# Editing a minibinder against an Enterobacterales ATP-dependent endonuclease

Target sequence: MYGVHIIAIGGTSFRRYLELARLLENRVAALRDNDGNYQQNCDERYADVLCSRSRVFADHDNSRSTFEICLYQDNADLCDALFRGTRRTLTVQDYMLANKAEAAFQLLQLHAEKLTVPDYIQEALAWIRE

Starting binder, 83 residues: VKKRYYIIIDDDDDDDDDDARLFKLLMITFFIAKLLPEEEIEEEDIEFLLEEVEKRAKSPLGRRAVEALRRAIRRIYRRRRRQ

A model of the two together, with the target as the first chain:
């Protein structure tokens, strides 16, 4: 493998890069949230542009609708310990969602190597290497 | 034909604040560095991605989070080189 390019799509759709995978023989792993409907948003939405070299990866549990929810739930004990004394009325998850820059800083500063990677991200990284 | 490999991250174009987009990119960038061998990620691609993440860090705390990401990636790579 000659190196993996990582692209954040700001203002352009996944469809463009998935179409380029078909035209240019690229291998593409697309990471996205299920937004509460995995079947519609991840499974069916791209069926007309996917090929054997491209795949969409997202959590299959519709209650785990965003990356942030997945990250918290997969690391709940760690996050709970980290923010136990910094909030009063919000749950730890809601506090982190309202204070994302602080949450990212603390997680990366103090606990980076202990973080559990959400399964769909692990799957994407394994699949891109095949 | 030279095979090109892409991981594309949905940085959803909703008008969420910059910190929401930054959080996802920071954490996924770290997970990529954690799970892919250093030799499979070109140094210039990691630095390019870090620069893109840094452009989204509008707040002082967001910029500290990017610096924490850089340190965390360096720490992982140092550990692997010792093994």
């Amino acid at each position: 493998m000659y190196g993996v390019h990582i692209i954040a799509i700001g203002g352009t759709s996944f469809r463009r890069y998935l179409e380029l995978a078909r035209l240019l023989e690229n291998r593409v792993a697309a990471l996205r949230d299920n937004d509460g409907n995995y079947q519609q948003n991840c499974d069916e939405r791209y069926a007309d542009v996917l090929c054997s070299r491209s795949r969409v990866f997202a959590d299959h549990d519709n209650s785990r609708s965003t990356f942030e929810i997945c990250l918290y739930q997969d690391n709940a004990d760690l996050c709970d310990a980290l923010f136990r004394g910094t909030r009063r009325t919000l749950t730890v998850q809601d506090y982190m969602l309202a204070n994302k820059a602080e949450a990212a800083f603390q997680l990366l500063q103090l606990h980076a190597e202990k973080l559990t990677v959400p399964d769909y991200i692990q799957e994407a990284l394994a699949w891109i290497r095949e | 034909v030279k095979k090109r490999y892409y991981i594309i991250i949905d940085d959803d174009d909703d008008d969420d604040d910059d910190d929401a987009r930054l959080f996802k990119l920071l954490m996924i960038t770290f997970f990529i560095a954690k799970l892919l061998p250093e030799e499979e990620i070109e140094e210039e691609d990691i630095e390019f991605l870090l620069e893109e993440v840094e452009k989204r860090a509008k707040s002082p705390l967001g910029r500290r989070a990017v610096e924490a990401l850089r340190r965390a990636i360096r720490r992982i790579y140092r550990r692997r080189r010792r093994q």

The target is an ATP-dependent endonuclease from Enterobacterales, possibly a single domain of it. The binder's strand lies between two target strands, around His5 to Ile9 and Arg27 to Leu31. Its first and third helices cover a largely hydrophobic target surface that includes Phe67, Leu71, Phe105 and Leu108.

All structures and binding effects here are computed, not measured, and may be mistaken. Each heading lists one mutant's edits to the working design, the best binder so far.

## Methionine 27 to arginine, glutamate 40 to leucine, leucine 61 to isoleucine, alanine 65 to valine

Met27 rests among target Phe67, Leu71, Leu107 and Leu108, Glu40 pairs with target Arg129, and Leu61 and Ala65 meet target Phe105. The edits are likely neutral for binding and are not kept. Arg27 trades target Leu107 and Leu108 for a salt bridge to Glu68, while Leu40 gives up the charge pair, so gains and losses may cancel.

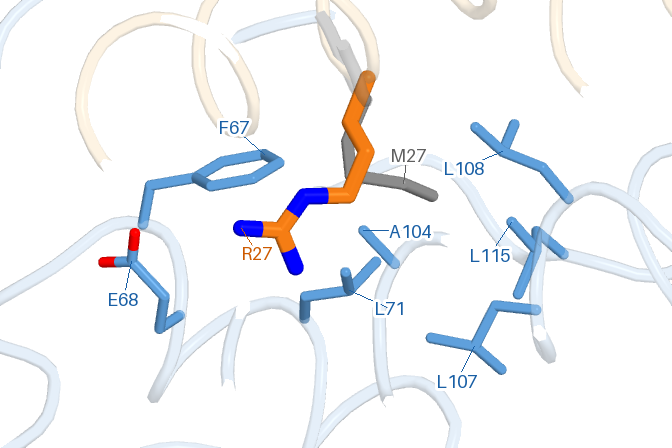
Methionine 27 to arginine near target Phe67, Glu68 and Leu108, with the old side chain gray, the new orange and target residues blue. These views use one predicted model apiece and draw its polar contacts as dashes; the text counts only contacts that most of the models share.

## Lysine 2 to arginine, isoleucine 8 to valine, aspartate 10 to methionine, leucine 36 to isoleucine

Ile8 and Asp10 flank target Phe14, Leu36 touches target Val4, Leu125 and Arg129, and Lys2 has no steady partner. With these edits, predicted binding improves, and the mutant becomes the working design. Val8 adds target Ile7 and Met10 adds Gly11, both keeping their backbone hydrogen bonds. Methionine may suit the aromatic neighbor better than aspartate does, though no edit is tested alone.

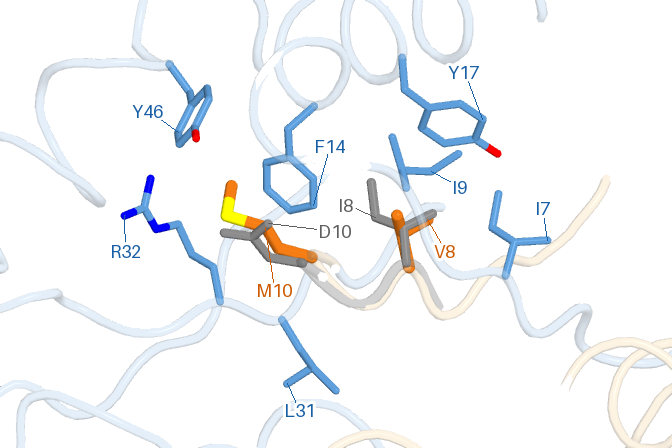
Isoleucine 8 to valine and aspartate 10 to methionine near target Phe14, Tyr17 and Arg32.

## Isoleucine 9 to arginine, isoleucine 36 to valine

Ile9 makes backbone hydrogen bonds to target Ile7 and Ile9, and Ile36 touches target Leu125 and Arg129. The modelled interface becomes weaker. Val36 keeps its partners, but Arg9 moves to Met10's former site, pairing with target Asp35 beside the like-charged Arg32. The strand appears to slip out of register.

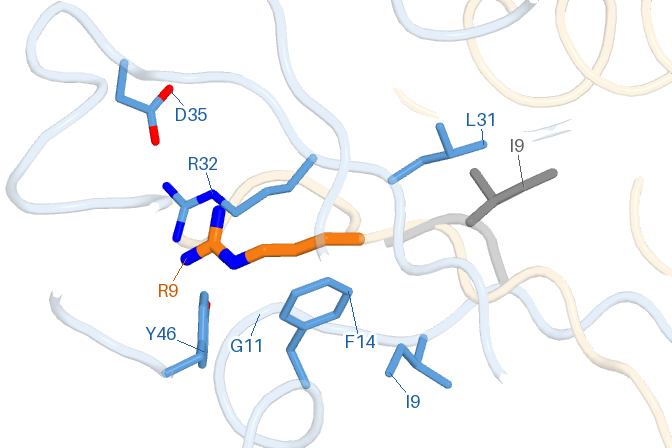
Isoleucine 9 to arginine near target Phe14, Arg32 and Asp35, with the old binder laid onto the new pose.

## Arginine 4 to glutamate, glutamate 40 to tyrosine

Arg4 bonds to the backbone of target Arg27, and Glu40 to that of target Val4 while pairing with Arg129. These edits are predicted to be detrimental to binding. Glu4 keeps its bond, but Tyr40 only rests against target Arg129, and both it and binder Glu42 lose their hold on target Val4. The loop may be loosening.

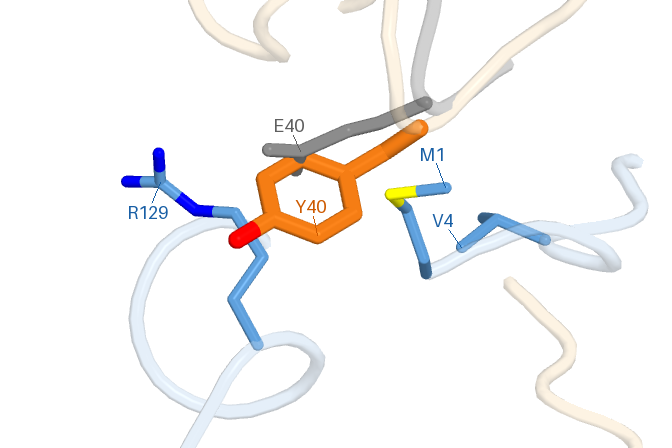
Glutamate 40 to tyrosine near target Met1, Val4 and Arg129.

## Lysine 3 to leucine, isoleucine 7 to leucine, aspartate 17 to glutamate, lysine 34 to isoleucine

Lys3 grazes target Tyr2, Ile7 meets target Val4, Leu125 and Ile128, Asp17 pairs with target Lys100, and Lys34 bonds to the target backbone at Glu113 and Leu115. Predicted binding weakens. Leu7 turns toward target Ala29 and Leu31, Glu17 loses the salt bridge, and Ile34 cannot donate side-chain hydrogen bonds. Any of these could contribute.

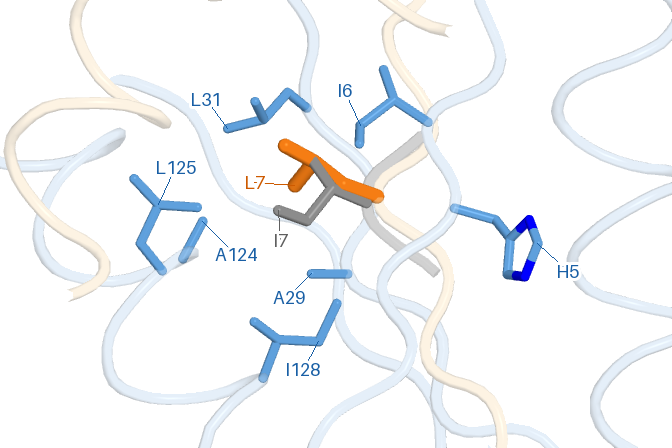
Isoleucine 7 to leucine near target Ala29, Leu31, Leu125 and Ile128.

## Methionine 10 to alanine, lysine 34 to asparagine, glutamate 40 to arginine, arginine 64 to phenylalanine

Met10 covers target Gly11, Phe14 and Arg32, Lys34 bonds to the target backbone, Glu40 pairs with target Arg129, and Arg64 touches target Phe105. The interface is expected to become weaker. Ala10 loses target Gly11, Arg40 loses the salt bridge, and Phe64 gains no partner. Asn34 makes no steady contact, probably being too short.

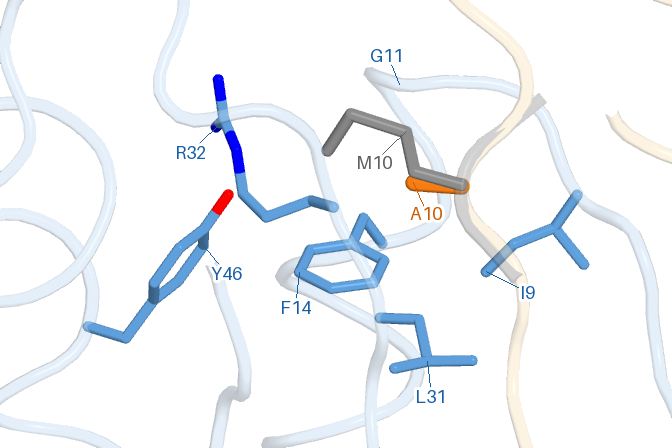
Methionine 10 to alanine near target Gly11, Phe14 and Arg32.

## Leucine 22 to glutamate, proline 37 to glutamate

Leu22 brushes target Ala101 and Ala104, and Pro37 leans on target Arg129. The edits are likely detrimental to predicted binding. Neither glutamate finds a steady partner, despite the nearby arginine, and binder Ile7 loses target Leu125 and Ile128. Small nonpolar contacts may help seat the binder.

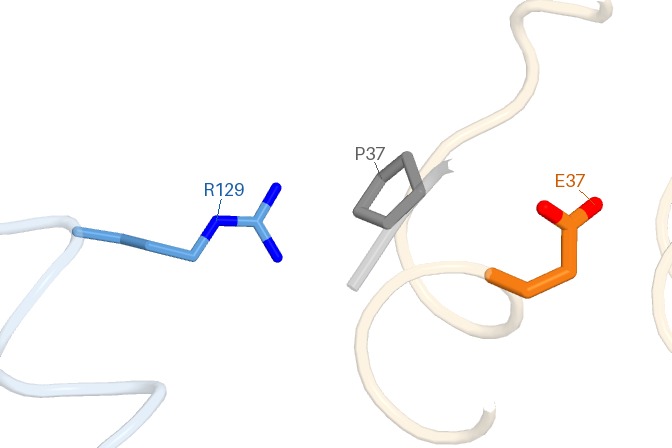
Proline 37 to glutamate near target Arg129.

## Arginine 4 to tyrosine, isoleucine 9 to glutamate

Both old residues pair through the backbone, Arg4 with target Arg27 and Ile9 with target Ile7 and Ile9. With these edits, computed binding weakens. The pose shifts: Tyr4 pairs with target Gly3 and His5, and Glu9 forms a salt bridge with target Arg32 near the like-charged Asp35. Either charge at position 9 thus accompanies a slipped strand, perhaps because the original site is poorly suited to charge.

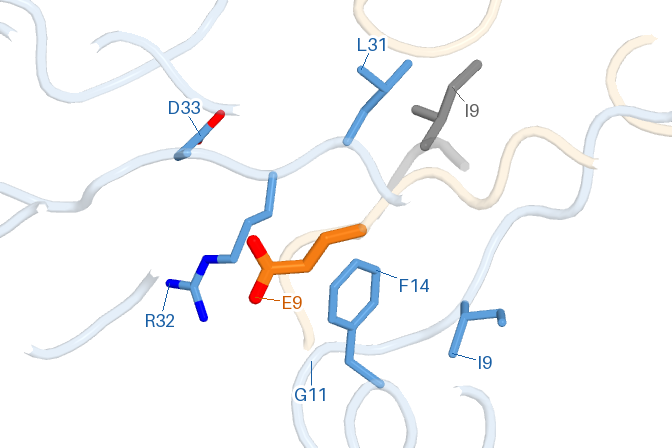
Isoleucine 9 to glutamate near target Phe14, Leu31 and Arg32, with the old binder laid onto the new pose.

## Tyrosine 6 to leucine, methionine 10 to leucine, alanine 20 to leucine, phenylalanine 23 to tryptophan

Tyr6 and Met10 pair with the target strand carrying Arg27 and Leu31, Ala20 touches target Lys100, and Phe23 sits among target Phe67, Leu71, Ala103 and Leu107. The predicted interface becomes weaker. Leu6 and Leu10 switch to the other target strand, suggesting another slip. Trp23 reaches target Met96 but loses Phe67, Ala103 and Leu107, and may be too bulky.

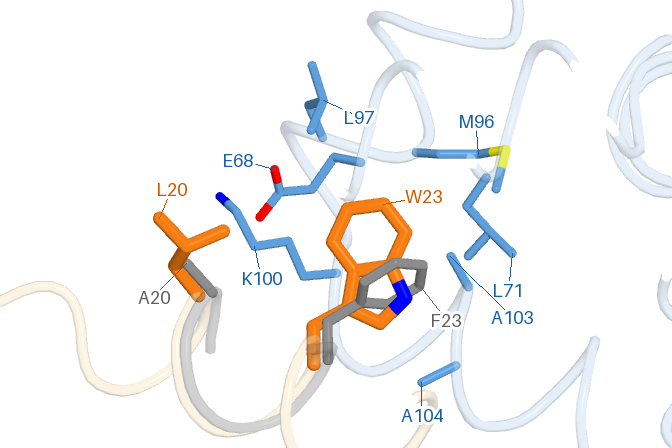
Phenylalanine 23 to tryptophan and alanine 20 to leucine near target Leu71, Met96 and Lys100.

## Tyrosine 5 to glutamate, tyrosine 6 to asparagine, phenylalanine 23 to leucine, arginine 75 to histidine

Tyr5 touches target Val4, Arg27 and Ile128, Tyr6 touches target His5, Ile7 and Asn26, Phe23 fills its pocket, and Arg75 pairs with target Glu113. The edits are predicted to harm binding. Glu5 and Asn6 still pair through the backbone, His75 hydrogen-bonds to target Glu113, and Leu23 retains only target Lys100 and Ala104. Lost hydrophobic coverage is a plausible cause.

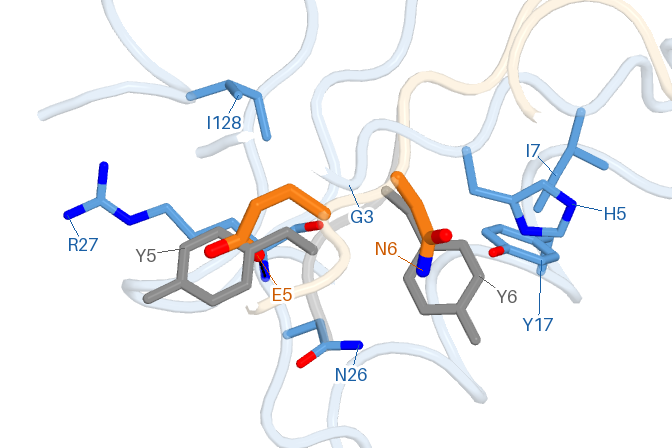
Tyrosine 6 to asparagine and tyrosine 5 to glutamate near target His5, Ile7, Arg27 and Ile128.

## Tyrosine 5 to methionine, aspartate 11 to tyrosine

Tyr5 lies against target Val4, Arg27 and Ile128, while Asp11 makes a backbone bond to target Ile9. Predicted binding improves, and both edits enter the working design. Met5 preserves the old contacts. Tyr11 covers target Ala8, Ile9 and Gly10 and adds a backbone bond to Gly11. This longer pairing may explain the gain, although the edits are not separated.

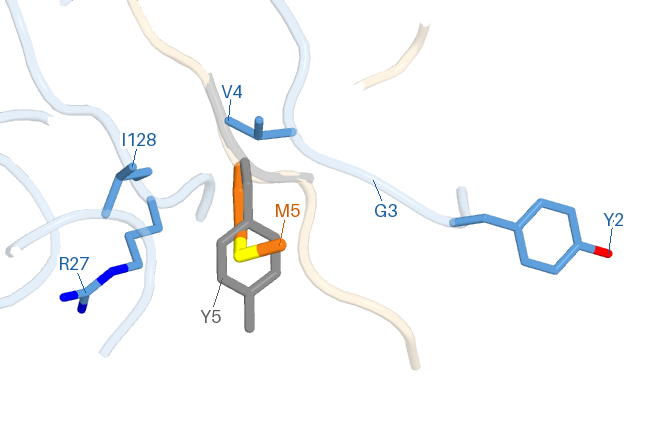
Tyrosine 5 to methionine near target Val4, Arg27 and Ile128.

## Tyrosine 11 to leucine, isoleucine 36 to glutamate

Tyr11 spans target Ala8 to Gly10, and Ile36 meets target Leu125 and Arg129. The modelled interface becomes weaker. Leu11 keeps the backbone bonds, but its side chain covers only target Ala8. Glu36 pairs with target Arg129 as binder Glu40 and Pro37 lose that partner, so the new salt bridge probably just replaces an old one.

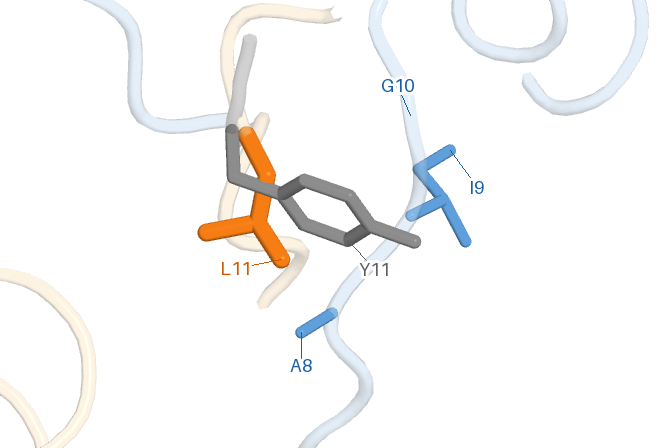
Tyrosine 11 to leucine near target Ala8, Ile9 and Gly10.

## Isoleucine 9 to valine, leucine 22 to alanine, glutamate 42 to leucine, leucine 61 to glutamine

Ile9 pairs with the target strand, Leu22 grazes target Ala101, Glu42 hydrogen-bonds to target Gly3 and Val4, and Leu61 touches target Ala101, Glu102 and Phe105. The edits are expected to be strongly detrimental to binding. Val9 stays in register, but Leu42 loses the hydrogen bonds, and Ala22 and Gln61 make little or no contact. Losses at separate sites probably add up.

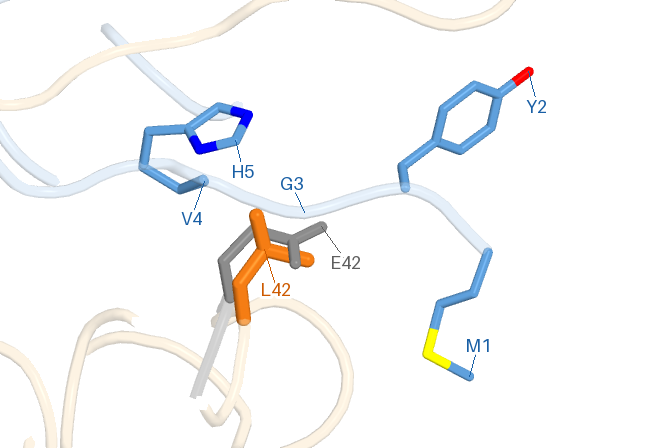
Glutamate 42 to leucine near target Gly3, Val4 and His5.

## Arginine 4 to asparagine, valine 8 to glutamate, phenylalanine 23 to histidine, leucine 35 to tyrosine

Arg4 pairs with target Arg27, Val8 nestles among target Ile7, Phe14, Tyr17 and Val28, Phe23 occupies its pocket, and Leu35 meets target Val117, Gln122 and Leu125. Predicted binding weakens sharply. Asn4 loses its backbone bond, His23 loses target Leu71 and Leu107, and Tyr35 loses target Val117. Glu8 places a charge in nonpolar surroundings, which is probably costly.

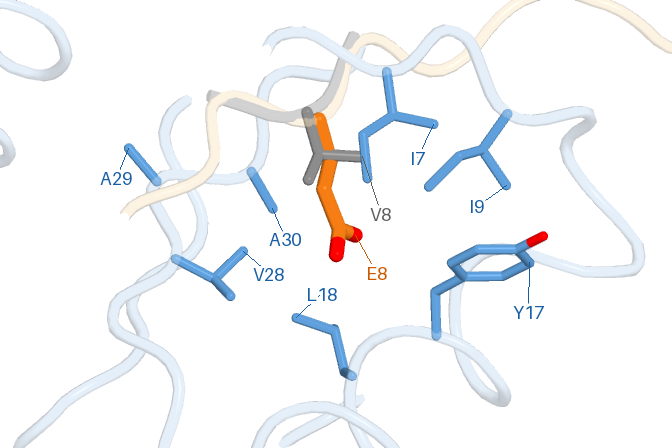
Valine 8 to glutamate near target Ile7, Tyr17 and Val28.

## Alanine 20 to methionine, leucine 35 to asparagine, glutamate 40 to phenylalanine, aspartate 45 to glutamate

Ala20 touches target Lys100, Leu35 bridges target Val117 and Leu125, Glu40 pairs with target Arg129, and Asp45 hydrogen-bonds to target His5 and Ile6. The computed interface becomes much weaker. Met20 adds no partner, Asn35 keeps only target Leu125, Phe40 loses the salt bridge, and Glu45 loses target Ile6. Both hydrophobic and polar losses may contribute.

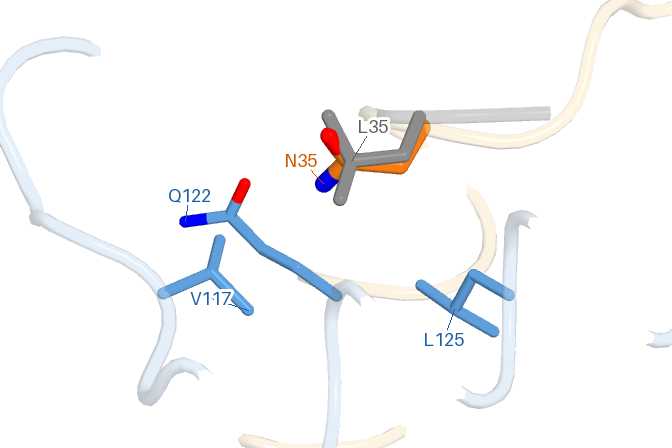
Leucine 35 to asparagine near target Val117, Gln122 and Leu125.

## Isoleucine 9 to arginine, arginine 64 to phenylalanine, arginine 71 to leucine, arginine 75 to leucine

Ile9 pairs with target Ile7 and Ile9, Arg64 touches target Phe105, Arg71 hydrogen-bonds to target Gln109, and Arg75 now only skims the same target helix. The edits are likely detrimental to modelled binding. Phe64 keeps its partner, but neither leucine makes steady contact. Arg9 again pairs with target Leu31, consistent with a slipped strand.

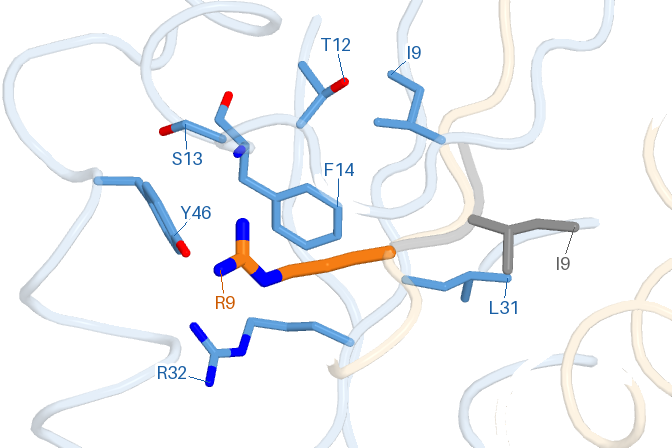
Isoleucine 9 to arginine near target Phe14, Leu31 and Arg32.

## Arginine 4 to glutamate, lysine 34 to arginine

Arg4 bonds to the backbone of target Arg27, and Lys34 to that of target Glu113 and Leu115. Predicted binding holds about steady, and the edits are not kept. Glu4 retains its bond, while Arg34 retains lysine's and adds target Ala112, suggesting that either long donor serves. Glu4's tolerance here hints that Tyr40 was the costlier edit in their earlier pairing.

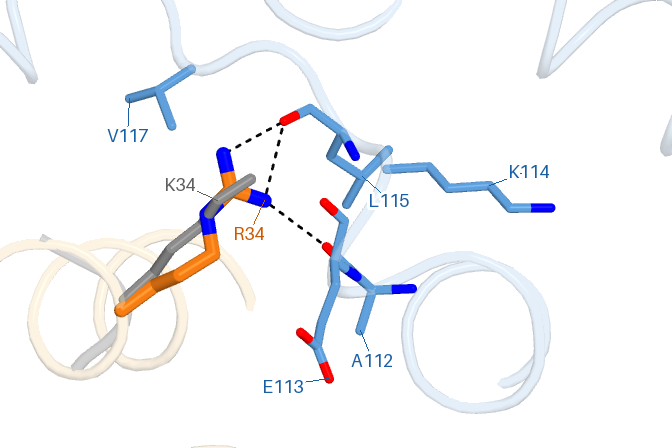
Lysine 34 to arginine near target Ala112, Glu113 and Leu115.

## The final design

The best design is the mutant that introduces Met5 and Tyr11, which also carries Arg2, Val8, Met10 and Ile36. It is predicted to bind far better than the start, with a confidently modelled interface.

Final sequence: VRKRMYIVIMYDDDDDDDDARLFKLLMITFFIAKLIPEEEIEEEDIEFLLEEVEKRAKSPLGRRAVEALRRAIRRIYRRRRRQ

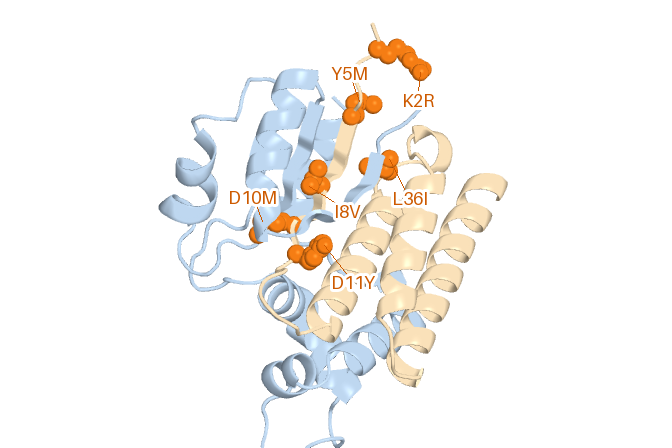
The final complex, with the target pale blue, the binder pale orange and side chains that differ from the start as orange spheres.

## What the predictions favor

The predictions favor a binder strand held in register between the two target strands, with methionine at 5 and 10, tyrosine at 6 and 11, and branched nonpolar residues at 7, 8 and 9. On the helices, they favor phenylalanine at 23, leucine at 35 and a nonpolar residue at 61. Binder Phe31 also lies on the hydrophobic surface but is never varied.

At the edges, they favor lysine or arginine at binder position 34 to reach the target backbone, and Glu42 and Asp45 to hydrogen-bond near the target's amino terminus. Binder Glu40 suits target Arg129, although leucine is tolerated in one combination.

Edits to avoid include charges at binder positions 8 and 9, resizing Phe23, and polar replacements at 35 or 61. A new salt bridge is no assurance of better predicted binding. Because every mutant combines edits, these preferences for single positions remain inferences.